Biochemist: The target is the archaeal large ribosomal subunit protein eL20: MKAYRVNGSFEMGINRHQSFSKEFISQDMNHAKEKILCLLGSKHGVARRQVTVDEVLELKPDEITDPVVKHKIIDLHM

The starting nanobody, numbered sequentially along its chain, is: QVQLVESGGGSAQPGGSLRLSCAVSGSLSGILAVGWFRQAPGKQRELVARITAASGSINYADSVKGRFTISRDNGWNTVYLQSNSLKPEDSAVYYCNVIQDSSSPFGSQLYWGQGTQVTVSS

Backbone model:
Amino acid sequence: MKAYRVNGSFEMGINRHQSFSKEFISQDMNHAKEKILCLLGSKHGVARRQVTVDEVLELKPDEITDPVVKHKIIDLHM
Amino acid sequence: QVQLVESGGGSAQPGGSLRLSCAVSGSLSGILAVGWFRQAPGKQRELVARITAASGSINYADSVKGRFTISRDNGWNTVYLQSNSLKPEDSAVYYCNVIQDSSSPFGSQLYWGQGTQVTVSS
Repeated sequence: MKAYRVNGSFEMGINRHQSFSKEFISQDMNHAKEKILCLLGSKHGVARRQVTVDEVLELKPDEITDPVVKHKIIDLHM
Repeated sequence: QVQLVESGGGSAQPGGSLRLSCAVSGSLSGILAVGWFRQAPGKQRELVARITAASGSINYADSVKGRFTISRDNGWNTVYLQSNSLKPEDSAVYYCNVIQDSSSPFGSQLYWGQGTQVTVSS
């Protein structure tokens, strides 16, 4: 399990896009991508076709900005 | 909101240098990370360099280590990429980005500039 940052955007309406940067603990890049798709779909009703994932970046512990993710990563690798 | 404008791109010969600047305006509270990415034609956008605000950690892509230096001014108003020992492989559109803390359920806000072209002659 590692920390990943998923950067992308999704459609909000006519000619409107919402950009995002979200961090996850995941076993690989593909699962991290699935986590953002599931989050947007289940909580916000955003269809997968509305989402563009621009990059998935593996993060070192000192690159993590989400304190919950950082705490969990430190605990997992101690 | 945050707005980003890149400048300093242009043409260089191999071994040359360019200093890229990213002017950051708007609301600057809650900056979590700033970085430079690049995208060559037909390739995916790749991370070049990043500063993480809380830790001060700086990370570079392996392809630019020792040649490129990311820096910023005291207030996050300007982010720089000093690009030395340029190679034809460094030719790309360079984008700065900012990640800003947000109460949004979608995560942090991600802002991109429009990009500045760097061309290194072969």

Structural biologist: Every structure and every effect on binding here comes from computation, not from measurement.

Biochemist: The first round is p.Pro105His, in the binder's CDR3. What happens?

Structural biologist: It is predicted to bind far worse. Pro105 rests against the target's His44, and with histidine there the model cannot place the nanobody reliably. Proline also restricts the backbone, so the cause could be a lost contact or an altered loop shape.

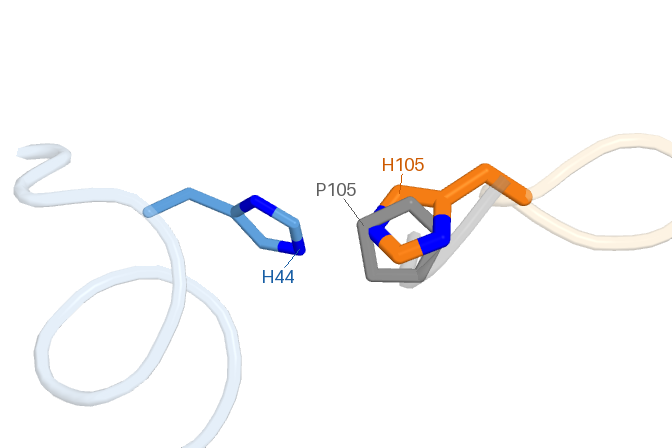
The p.Pro105His change beside target His44, with the old side chain gray, the new one orange and target residues blue. Throughout, dashed lines are the polar contacts of just the one model drawn; a bond that most other predictions lack is treated as absent in the text.

Biochemist: What about p.Phe106Leu with p.Gln109Met, both in CDR3?

Structural biologist: That is a large predicted loss. Phe106 lies against the target's Phe10, Gln18, Leu40 and His44, while Gln109 hydrogen-bonds to Gln18. The variant has no dependable pose. Leucine offers less surface than an aromatic ring, and methionine lacks the amide, so either could be responsible.

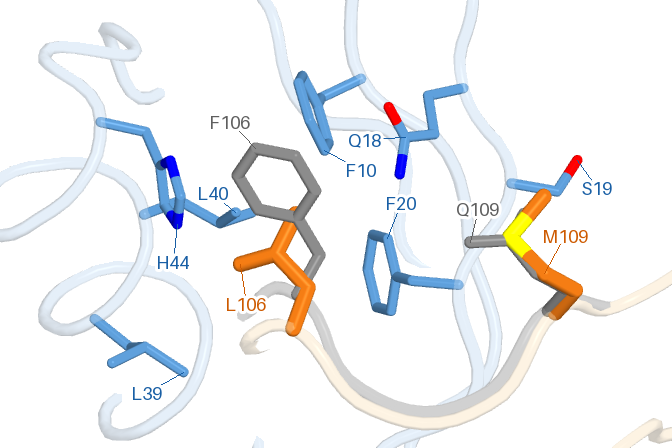
The p.Phe106Leu and p.Gln109Met changes near target Phe10, Gln18, Leu40 and His44.

Biochemist: How does p.Gly107Asp fare in the same loop?

Structural biologist: It is much less likely to bind, by the model. Gly107 only grazes the target's Ser21 and Lys22. Aspartate might seem a good partner for that lysine, but no convincing complex emerges. Perhaps the loop needs glycine's small size or its backbone freedom.

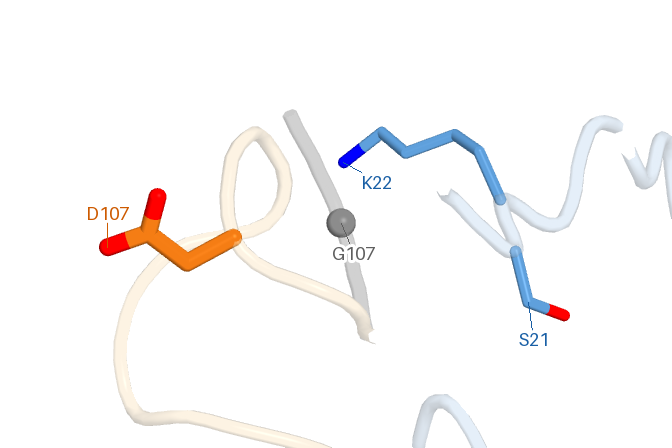
The p.Gly107Asp change, overlaid on the earlier pose, near target Ser21 and Lys22.

Biochemist: And p.Gly107Asp together with p.Ser108Asn, p.Gln109Val and p.Leu110Tyr?

Structural biologist: The set underperforms badly in silico. This part of CDR3 runs along a target strand: Ser108 pairs backbone to backbone with Ser21, and Gln109 bonds to Gln18. Leu110 leans on Asn7 and Phe20 while its backbone bonds to Ser19. The new pose is too uncertain to read. Since Asp107 is a large predicted loss alone, we learn little about the other changes.

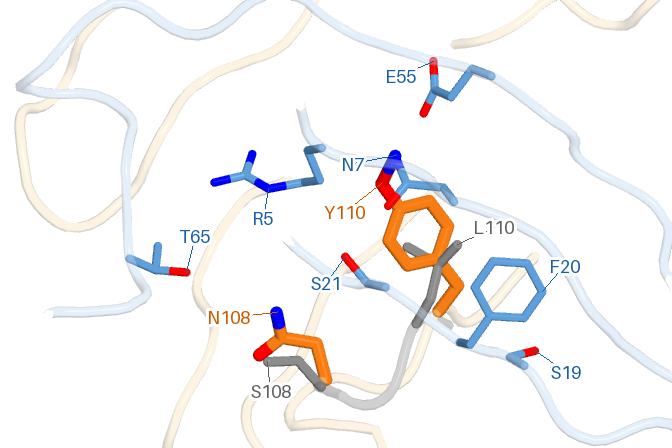
The p.Leu110Tyr and p.Ser108Asn changes near target Asn7, Ser19, Phe20 and Ser21.

Biochemist: Over in CDR2, what does p.Asn59Ile do?

Structural biologist: It is expected to hurt a great deal. Asn59 touches the target's Glu63 and hydrogen-bonds to it. Isoleucine's side chain cannot make that bond, and the model finds no settled placement. I infer that this spot beside a carboxylate favors a hydrogen-bond donor.

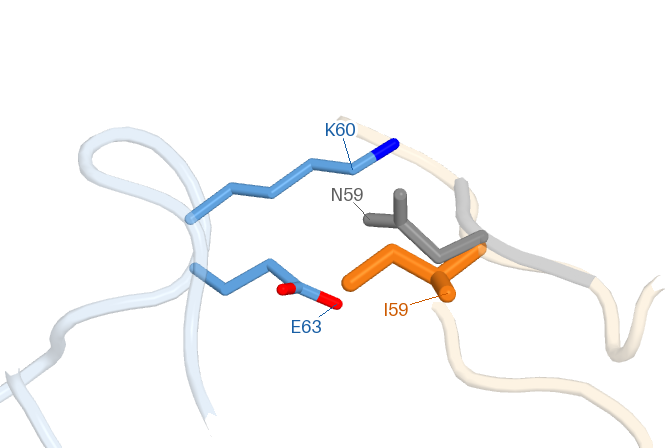
The p.Asn59Ile change, overlaid on the earlier pose, near target Lys60 and Glu63.

Biochemist: Back in CDR3, what comes of p.Pro105Leu?

Structural biologist: A large predicted loss. Leucine could in principle replace proline's nonpolar contact with the target's His44, yet the complex becomes uncertain. Being hydrophobic is apparently not enough here.

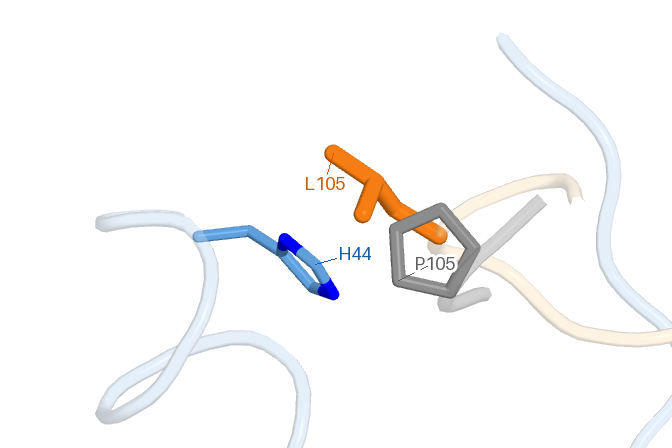
The p.Pro105Leu change beside target His44.

Biochemist: Suppose p.Arg50Glu in CDR2 joins p.Pro105Asn, p.Ser108Leu and p.Leu110Met in CDR3.

Structural biologist: That design is predicted to bind much worse. The binder's Arg50 forms a salt bridge with the target's Glu63, although it also sits near the like-charged Arg5. Glutamate might suit Arg5 but repel Glu63. The other changes alter residues that meet His44, Ser21, Asn7 and Phe20, and without a trustworthy pose I cannot divide the blame.

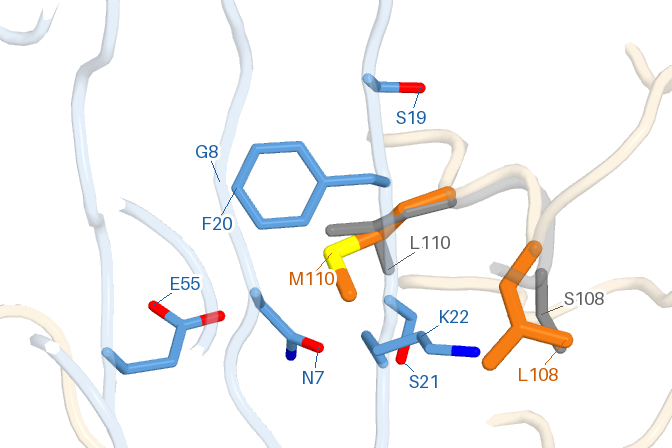
The p.Ser108Leu and p.Leu110Met changes, overlaid on the earlier pose, near target Asn7, Phe20 and Ser21.

Biochemist: What about p.Ile99Gln, early in CDR3?

Structural biologist: Predicted binding is about the same. Ile99 sits against the target's Arg5 and Ser21, whereas glutamine hydrogen-bonds to Thr65. The binder's Ser108 and Leu110 gain contacts with Ser21, but Arg50 loses its salt bridge, and framework Phe37 and Trp112 slip off the target's Leu57 and Glu55, respectively. These shifts seem to cancel, and the starting design remains the running best.

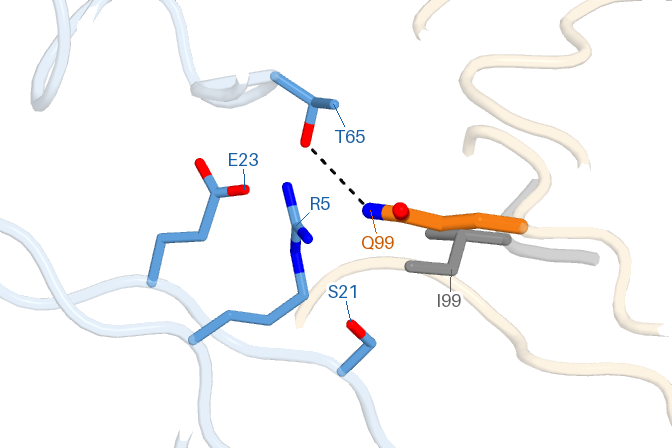
The p.Ile99Gln change near target Arg5, Ser21 and Thr65.

Biochemist: How do p.Pro105Asp and p.Phe106Trp do together?

Structural biologist: The pair outperforms the running best in silico, and both changes carry forward. Where proline lay against the target's His44, Asp105 makes a backbone hydrogen bond to Lys22. Trp106 keeps the contacts with Phe10, Gln18 and His44, though Leu40 drops out. A broader ring may cover this partly aromatic patch better, and an acid may be comfortable near lysine and histidine. Neither change appears alone, so the credit stays with the pair.

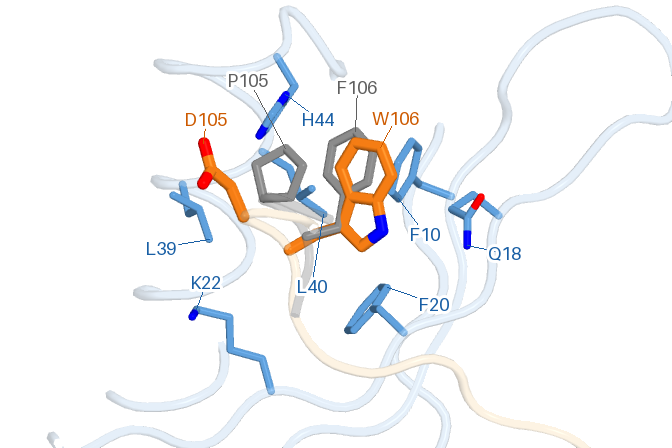
The p.Phe106Trp and p.Pro105Asp changes near target Phe10, Gln18, Lys22 and His44.

Biochemist: On that background, take p.Leu32Glu in CDR1, p.Ser57Asp in CDR2, and p.Gly107Ala and p.Leu110Asp in CDR3.

Structural biologist: Together they are expected to hurt severely. The binder's Leu32 rests on Thr65, Ser57 bonds to Asp62, Gly107 skims Ser21 and Lys22, and Leu110 covers Asn7 and Phe20. No reliable arrangement replaces those contacts. Swapping leucines for acids and putting another acid beside Asp62 could all be costly, as could enlarging the glycine.

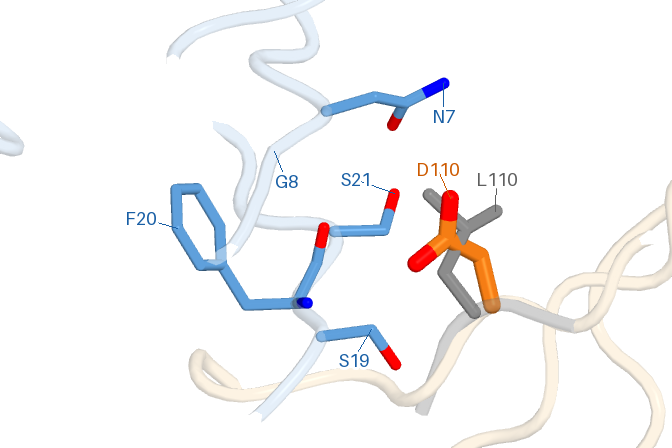
The p.Leu110Asp change, overlaid on the earlier pose, near target Asn7, Ser19 and Phe20.

Biochemist: What about p.Ser57Tyr, p.Ile99His, p.Asp105Gln and p.Ser108Tyr?

Structural biologist: By the model, that variant is far less likely to bind. The original residues engage the target's Asp62, Arg5, Ser21 and Lys22, and the new complex is too uncertain to interpret. Tyrosines may crowd the places where small serines approach the target closely, but no single change is isolated.

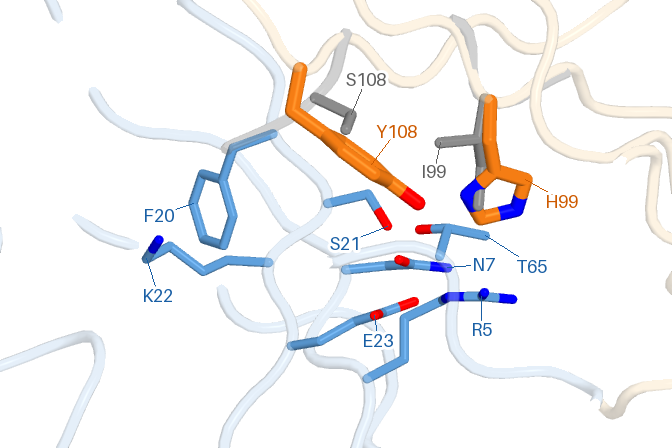
The p.Ser108Tyr and p.Ile99His changes, overlaid on the earlier pose, near target Arg5, Ser21 and Lys22.

Biochemist: Now p.Ala33Val in CDR1 and p.Thr52Ile in CDR2, with the reversions p.Asp105Pro and p.Trp106Phe?

Structural biologist: The predicted loss is large. Val33 brushes the target's Arg5, as alanine does, and also Thr65, while Ile52 keeps threonine's contact with Glu63. Pro105 returns to His44 in place of the bond to Lys22, and Phe106 meets Phe10, Gln18 and His44, as tryptophan does. The binder's Ser55 and Leu110 stop pressing against Asp62 and Phe20, respectively. Undoing the favorable pair probably contributes, but the new changes may too.

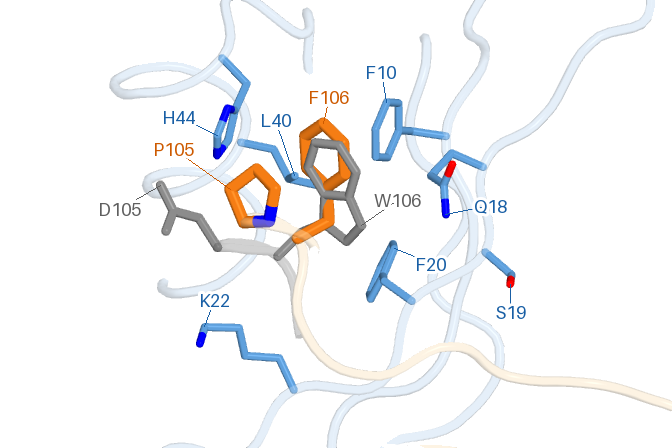
The p.Trp106Phe and p.Asp105Pro changes near target Phe10, Gln18, Lys22 and His44.

Biochemist: What does p.Ser57Asp do by itself?

Structural biologist: It underperforms by a wide margin in silico. The binder's Ser57 nestles against the target's Asp62 and hydrogen-bonds to it, and with aspartate the model settles on no clear pose. Repulsion is a likely reason, since a hydroxyl becomes a carboxylate facing another carboxylate. This change could also account for much of the loss in the earlier round containing it.

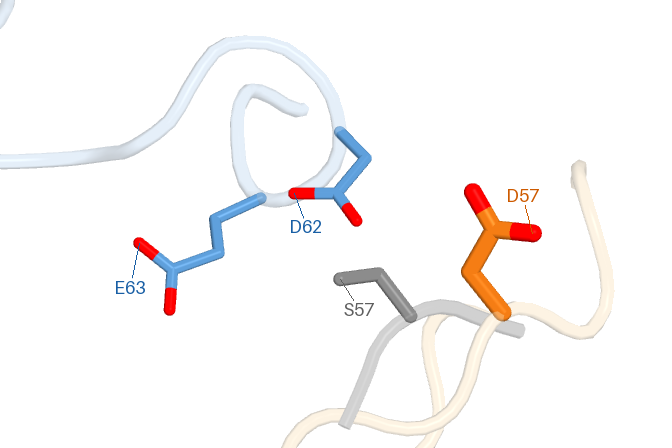
The p.Ser57Asp change near target Asp62 and Glu63.

Biochemist: And p.Gln109Tyr, in CDR3?

Structural biologist: It is predicted to bind better and becomes the running best. Gln109 hydrogen-bonds to the target's Gln18 and Ser19 in this background, whereas tyrosine lies against Gln18. The ring's surface may more than repay the lost bonds. The contacts don't fully explain the gain, because the binder's Ser55 also loses its snug fit against Asp62, and its Lys65 nears the target's like-charged Lys60.

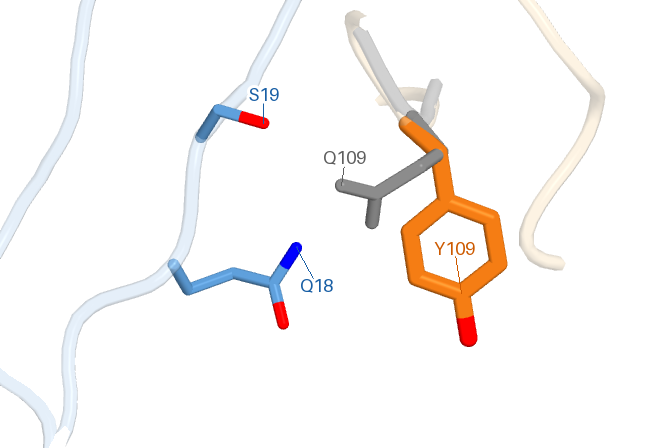
The p.Gln109Tyr change near target Gln18 and Ser19.

Biochemist: What happens with p.Leu28Ile in CDR1, p.Arg50Met and p.Asn59Arg in CDR2, and the reversion p.Tyr109Gln?

Structural biologist: That is a predicted gain, and the whole set carries forward. Met50 rests against the target's Glu63, giving up arginine's salt bridge but also its awkward closeness to Arg5. Arg59 takes over the salt bridge to Glu63, where asparagine offered a hydrogen bond, and also bonds to the backbone of Glu58. The positive charge may simply be better placed.

Gln109 bonds to Gln18 again, and binder position 28 makes no lasting contact with either side chain. Ser55 settles back onto Asp62 and the lysines separate, while the binder's Phe37 leaves Leu57 and Trp106 leaves Phe20. The charge relocation is my favored explanation, though this round cannot isolate it.

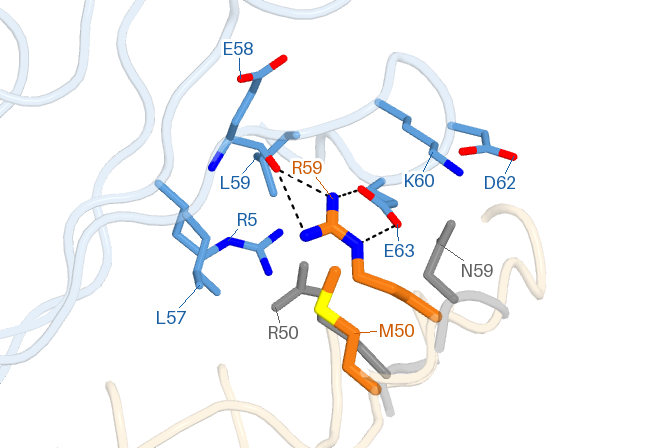
The p.Asn59Arg and p.Arg50Met changes near target Arg5, Glu58 and Glu63.

Biochemist: How about p.Ala33Tyr with p.Leu110Tyr?

Structural biologist: The pair is expected to hurt substantially. Like alanine, Tyr33 hardly reaches the target's Arg5. Tyr110 keeps leucine's contacts with Asn7 and Phe20, adding a backbone bond to Ser19 and a hydrogen bond to Glu55. The binder's Trp106 and Trp112 gain contacts with Phe20 and Asp54, respectively, but framework Arg45 loses its salt bridge to Glu55. That loss may matter, though the contacts don't clearly explain so large a drop. Neither change is kept.

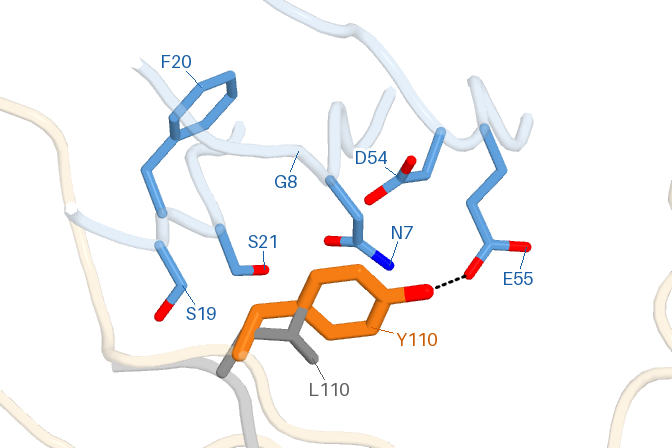
The p.Leu110Tyr change near target Asn7, Ser19, Phe20 and Glu55.

Biochemist: Which design is best overall?

Structural biologist: The one carrying p.Leu28Ile, p.Arg50Met, p.Asn59Arg, p.Pro105Asp and p.Phe106Trp. It is predicted to bind far better than the start, with a confidently modelled interface.

Its sequence is: QVQLVESGGGSAQPGGSLRLSCAVSGSISGILAVGWFRQAPGKQRELVAMITAASGSIRYADSVKGRFTISRDNGWNTVYLQSNSLKPEDSAVYYCNVIQDSSSDWGSQLYWGQGTQVTVSS

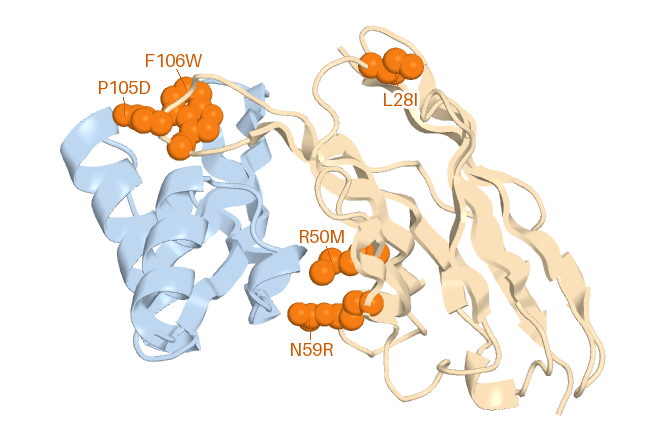
The whole final complex, with the target pale blue, the binder pale orange and side chains that differ from the start as orange spheres.

Biochemist: So what does this target want from a binder?

Structural biologist: The predictions favor a CDR3 that follows the target's strand from Gln18 to Lys22. That means an aromatic residue at binder position 106 against Phe10, Gln18 and His44, best seen as tryptophan alongside Asp105, which in the final model bonds to Lys22 and His44. Gly107, Ser108 with its backbone pairing, and Leu110 over Asn7 and Phe20 look worth keeping. Position 109 accepts glutamine or tyrosine, and position 99 isoleucine or glutamine.

The target's acidic residues favor hydrogen-bond donors and well-placed positive charges: the binder's Ser55 and Ser57 at Asp62, Arg59 at Glu63, and framework Arg45 at Asp54 and Glu55. With Arg59 present, neutral Met50 suits the spot between Glu63 and Arg5.

The predictions argue against aspartate at binder positions 57 or 107, isoleucine at 59, and histidine or leucine at 105. Larger side chains at 33, 108 and 110 also look risky, although that evidence comes only from combined changes.